# Nanobody replacements against a DUF6362 family protein

Target, from Marivita sp.: MGGDWTRAMVADRLDLAADVMRSLPPVGPQGYVSAWPEYLSSFADQVEQEPRMKKPLPSPRMITQADEAMLWLRWLDKDIGEILWARANRKPWKRITWRHGISRATAHRRYEYGLAVIVWRLNGRPVPRKRSMEFVIGQTV

Starting nanobody: QVQLQESGGGLVQPGGSLRLSCAASGTNVQFTPMGWYRQAPGKERELVASIDLFGDTKYAESVEGRFTISRDNVKNTLYLQMNSLKPEDTAMYYCRDELMESWGQGTQVTVSS

A model of the two together, with the target as the first chain:
């Protein structure tokens, strides 16, 4: 799949992963996939919500994709991974900058850099150690 | 929407142990940075222990080696095991979801002879 991932696609997968993880009951140490058949049936029974009727249940494929996206965060420095995950959970930039003690410009750059690092890895490219964040970001779409 | 319910506090003699629990709903403790804080009378609330998104823990210097933060992902519950308790550990203890910045109502720990 070389060269097809974009930063926007990675961000979308992280957003989806955050939504999936909030929607599912906790599972044992093996993660969601190993317990999915039992929880999927129970989860489907819980979909009867009022007044919202258009929220779909996560598919097994979406759950697998969510688990994979969570593993991508382990490729990043902890601070950068926390920024990506906070944005995926829709935390406002103001709260992220306050928590990390950084400017908004710095937070945005680290966010884009985190996405770019994941894109490089998914597209099969080694992330250069001696290039700027701007270079790493600029070599992705 | 996040709800945190602490329990397990009480009166204990110096040198004793307690295990605090924080039952969570509206959040998933496995994937959420969480913390335990305490507030003694007349003092500011202070961080006691935290566990981050990746499972790495941090402790206040005054409790390191005596307290252990952990979580039970099946019960969606955060724990604080407190050993070798001292009178200066007397405080109201609070659980916090660090991502959503939500607090529990607290549980009182009193260490006295």

The target site combines nonpolar helix residues (M21, M70, L73, W85), a loop spanning L24 to P29, and basic residues including R74, K91, R95 and R99. Numbering is sequential along each chain.

All structures and binding effects here are computed predictions, with no experimental measurements behind them. Each mutant is built from and compared with the incumbent, the best design so far, and replacements carry forward only when their mutant takes over.

## Q to W at position 30, L to F at 53, F to T at 54, M to E at 100

Binder L53 rests on target M70 and W85, and binder F54 on L73, R74 and K78, while Q30 and M100 only graze the target. The mutant's affinity is estimated to be lower than the starting design's. No reliable pose emerges, so the cause is unclear.

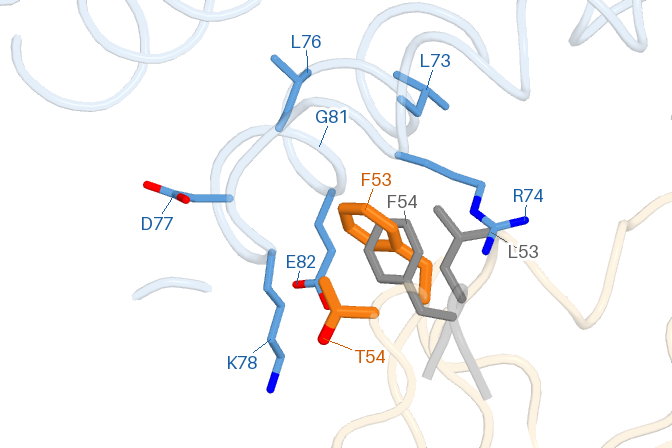
L53F and F54T near target L73, R74 and K78, with old side chains gray, new ones orange and target residues blue. Only one of the repeated predictions is pictured each time, with dashes for its possible hydrogen bonds; only those that persist from model to model count as bonds in the text.

## N to P at position 28, L to R at 99

Binder N28 brushes the target, while L99 lies against target A86 and N89. Once these replacements are introduced, the nanobody becomes a weaker binder in prediction. Its placement is uncertain, but arginine may be unwelcome beside target K91.

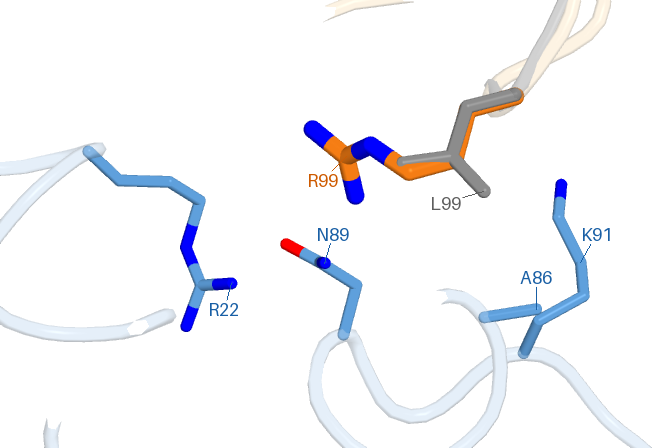
L99R overlaid on the earlier pose, near target A86, N89 and K91.

## L to W at position 53

In CDR2, L53 touches target M70 and W85. What this replacement does, basically, is reduce predicted binding. There is no dependable pose, though tryptophan may be too bulky here.

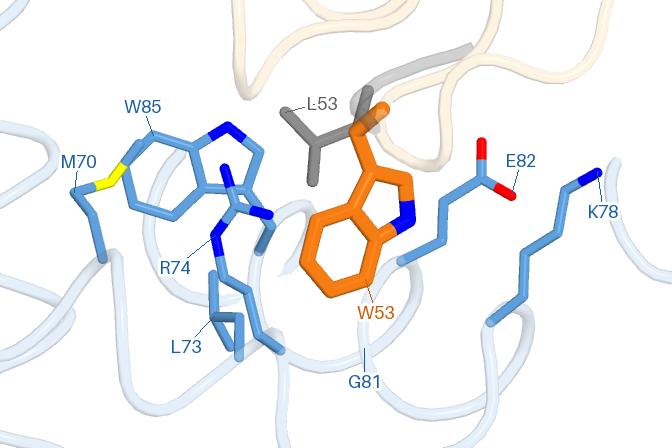
L53W near target M70 and W85.

## M to W at position 100

In CDR3, M100 just reaches target K91. The mutant's affinity is estimated to be far higher, and it becomes the incumbent. W100 lies against target N89 and K91 and makes a backbone hydrogen bond to R95, while binder E101 gains a salt bridge to target R99. The broad ring probably covers more surface and steadies CDR3.

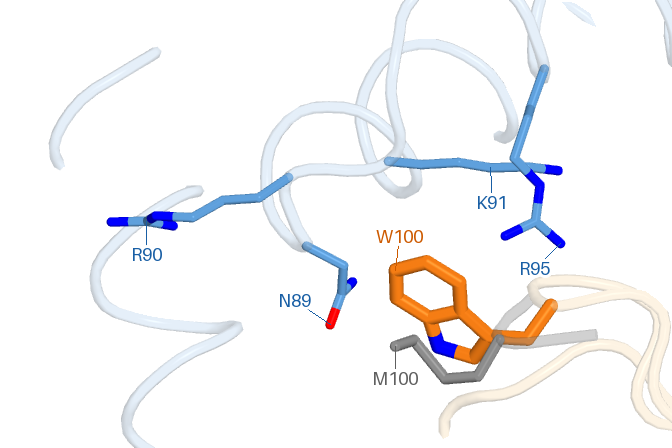
M100W near target N89, K91 and R95.

## K to E at position 58

In CDR2, K58 has no lasting target contact. With glutamate introduced, the nanobody is predicted to bind neither more tightly nor more weakly, so K58 stays. E58 forms a salt bridge with target K78, perhaps only repaying the cost of shedding water.

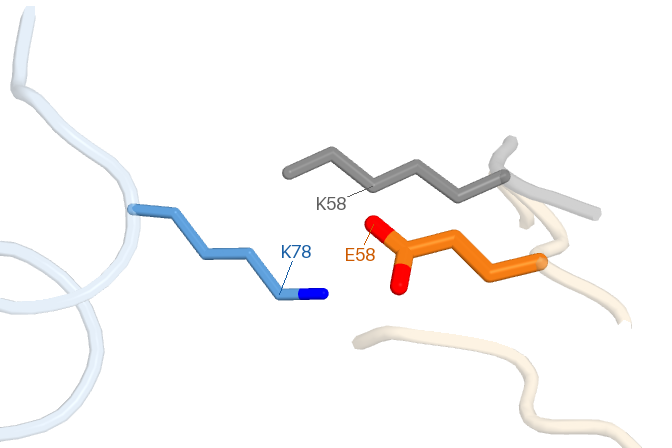
K58E near target K78.

## V to I at position 29, Q to R at 30, W to S at 100, E to G at 101

Binder V29 and Q30 make no stable contact. W100 covers target N89 and K91, and E101 pairs with target K91, R95 and R99. The modelled effect is to reduce binding. The pose shifts, and S100 and G101 merely skim the target, suggesting that the lost ring and charge matter.

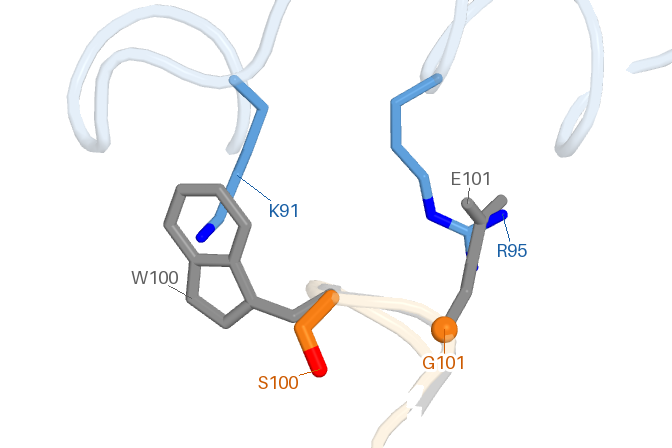
W100S and E101G near target K91 and R95, with the old binder overlaid on the new pose.

## F to L at position 31, F to W at 54, E to D at 98, E to Y at 101

Binder F31 touches target M21 and M70, F54 touches target L73 and R74, and both glutamates pair with target R99. Estimated affinity is far below the incumbent's. No trustworthy pose results, although tyrosine cannot keep E101's salt bridges.

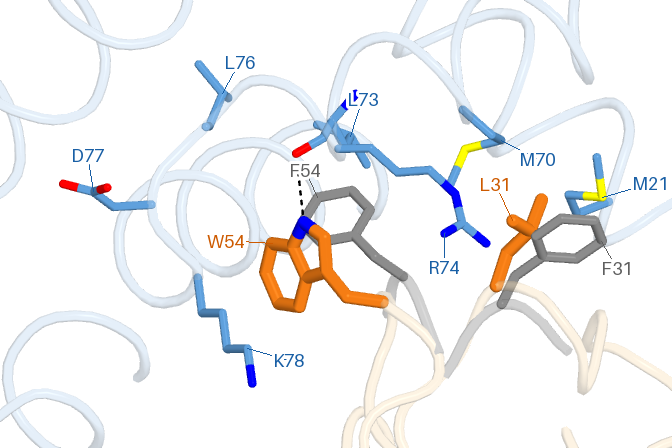
F54W and F31L near target M21, M70, L73 and R74.

## V to I at position 29, Q to R at 30, F to M at 31, E to D at 101

Binder V29 and Q30 lack steady partners, F31 meets target M21 and M70, and E101 pairs with target K91, R95 and R99. Once these replacements are in, the nanobody becomes a tighter predicted binder and the new incumbent.

R30 hydrogen bonds to the backbone of target L24, and M31 settles against target A18, M21, R22 and W85. D101 keeps the bridges to K91 and R99, while I29 remains unengaged. Flexible methionine may follow this surface better than a rigid ring, but no replacement is tested alone.

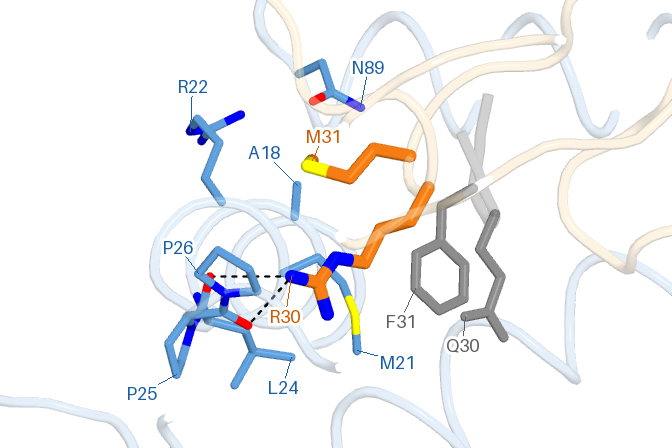
F31M and Q30R near target A18, M21, R22 and L24.

## F to A at position 54

Binder F54 now rests on target M70, L71 and R74. What alanine does is sharply reduce predicted binding. No convincing pose remains, probably because a methyl group cannot cover the surface the ring buries.

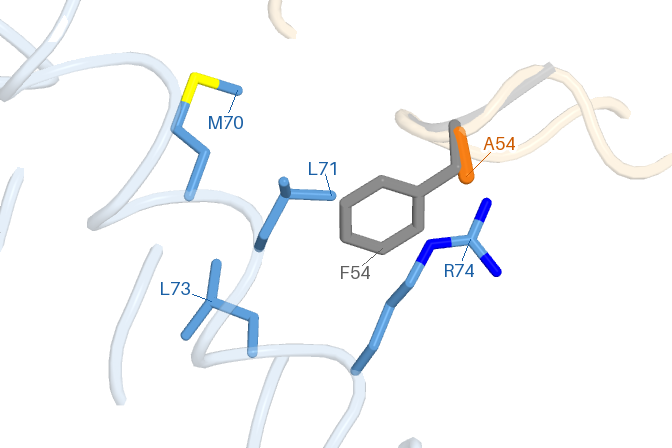
F54A overlaid on the earlier pose, near target M70, L71 and R74.

## R to F at position 30, M to W at 31, L to I at 53, W to D at 100

Binder R30 holds target L24, M31 and L53 share target W85, and W100 covers target N89 and K91. Affinity is estimated to be far lower than the incumbent's. In a shifted pose, F30 loses L24, W31 meets target M21 and M70, and I53 keeps W85. D100 pairs with K91, which apparently cannot offset the lost packing and hydrogen bonds.

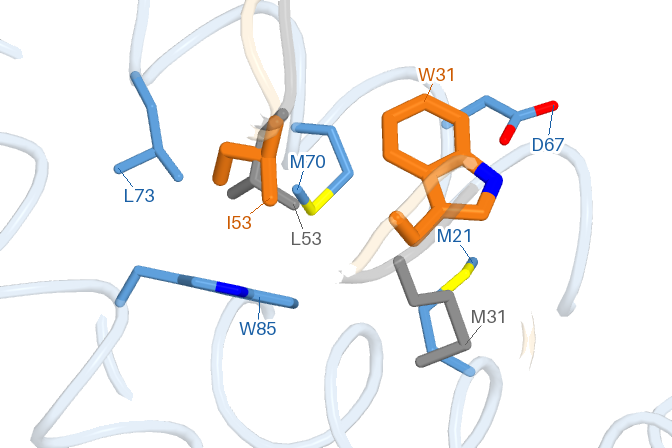
M31W and L53I near target M21, M70 and W85, with the old binder overlaid on the new pose.

## N to S at position 28, F to G at 54, L to G at 99, D to E at 101

Binder N28 bonds to target M21's backbone, F54 and L99 supply nonpolar packing, and D101 pairs with target K91 and R99. With these replacements, the nanobody becomes a much weaker binder in the model. The pose is unresolved, but the glycines plausibly remove packing and loosen both loops.

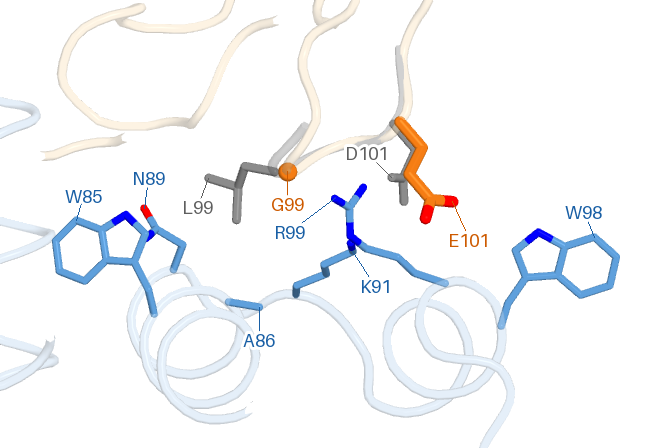
L99G and D101E overlaid on the earlier pose, near target A86, N89, K91 and R99.

## R to K at position 30, F to M at 54, W to Y at 100, D to H at 101

The old residues' target partners include L24, M70, N89 and R99, respectively. Together, the replacements greatly reduce expected binding. No pose is reliable enough to explain this, though histidine lacks the negative charge that suits R99.

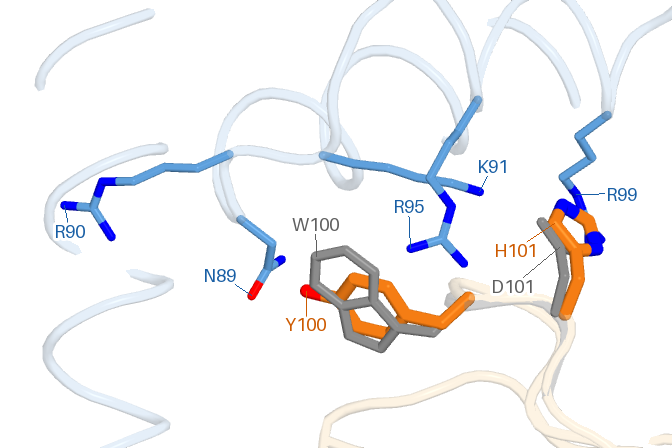
W100Y and D101H overlaid on the earlier pose, near target N89, K91 and R99.

## N to E at position 28, F to Y at 54, L to I at 99, D to N at 101

In order, the old residues contact target M21, M70, A86 and K91, among others. Estimated affinity falls far below the incumbent's. The binder cannot be placed with confidence; a hydroxyl on the F54 ring and the lost D101 charge are possible causes.

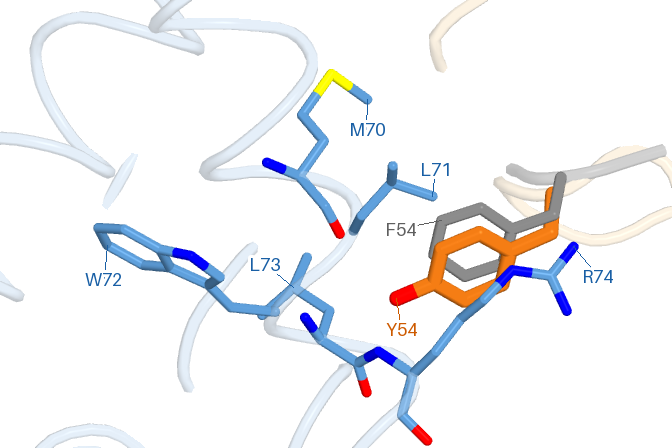
F54Y overlaid on the earlier pose, near target M70, L71 and R74.

## D to N at position 56, L to F at 99

Binder D56 forms a salt bridge with target R74, and L99 fits against target A86 and N89. Once both are replaced, predicted binding becomes far weaker. Without a settled pose, lost charge pairing and crowding near A86 remain conjectures.

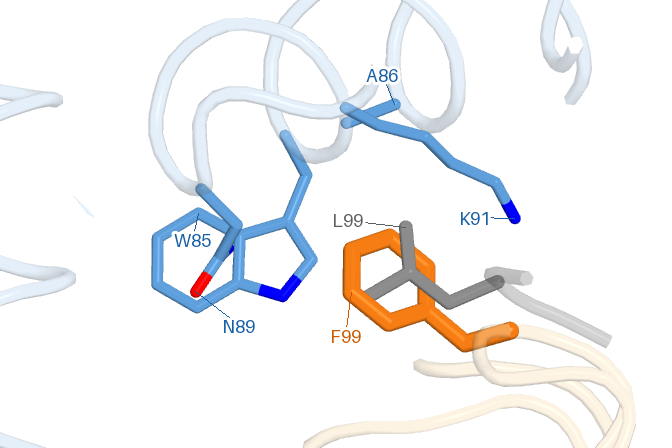
L99F near target A86 and N89.

## N to K at position 28, T to S at 32

In CDR1, N28 hydrogen bonds to target M21's backbone, and T32 has no persistent contact. What this pair does is boost predicted binding, and the mutant takes over. K28 bonds to target R22's backbone instead, S32 stays unengaged, and binder F54 loses target L71. Lysine's reach may help, as may binder K58 no longer sitting near the like charge of target K78, but the contacts do not settle it.

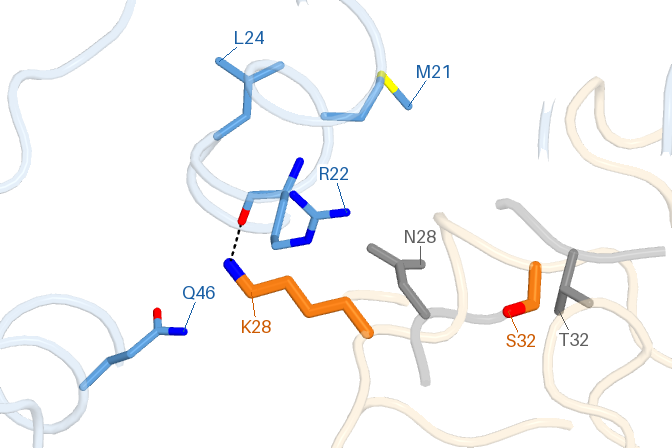
N28K and T32S near target M21, R22 and L24.

## The final design and what the target wants

The last incumbent is the best overall, with predicted binding far stronger than at the start: QVQLQESGGGLVQPGGSLRLSCAASGTKIRMSPMGWYRQAPGKERELVASIDLFGDTKYAESVEGRFTISRDNVKNTLYLQMNSLKPEDTAMYYCRDELWDSWGQGTQVTVSS

It carries K28, I29, R30, M31, S32, W100 and D101.

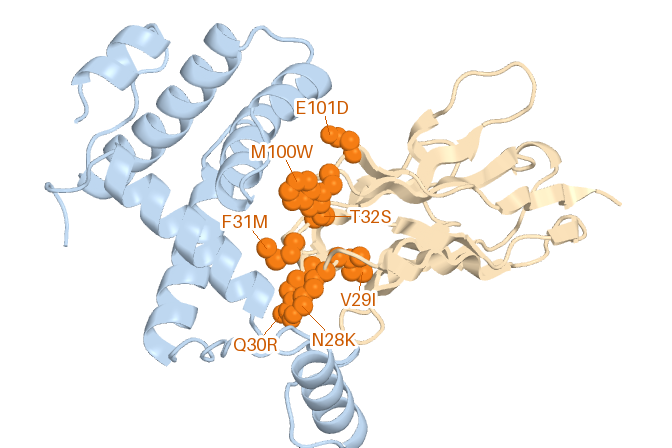
The final complex, target pale blue and binder pale orange, with replaced side chains as orange spheres.

In CDR3, the predictions favor tryptophan at 100 against target N89 and K91, leucine at 99, and acidic residues at 98 and 101 facing the target's basic patch. In CDR2, they favor leucine at 53 and phenylalanine at 54 around target M70, with aspartate at 56 near target R74. In CDR1, they favor long hydrogen bond donors at 28 and 30 that reach the target backbone, and flexible methionine at 31.

Single replacements support the choices at 53, 54 and 100; the rest are inferred from combinations. The predictions disfavor tryptophan at 53, removing the ring at 54 or 100, and combinations that replace L99 or neutralize position 101. An added salt bridge, as at 58, need not help.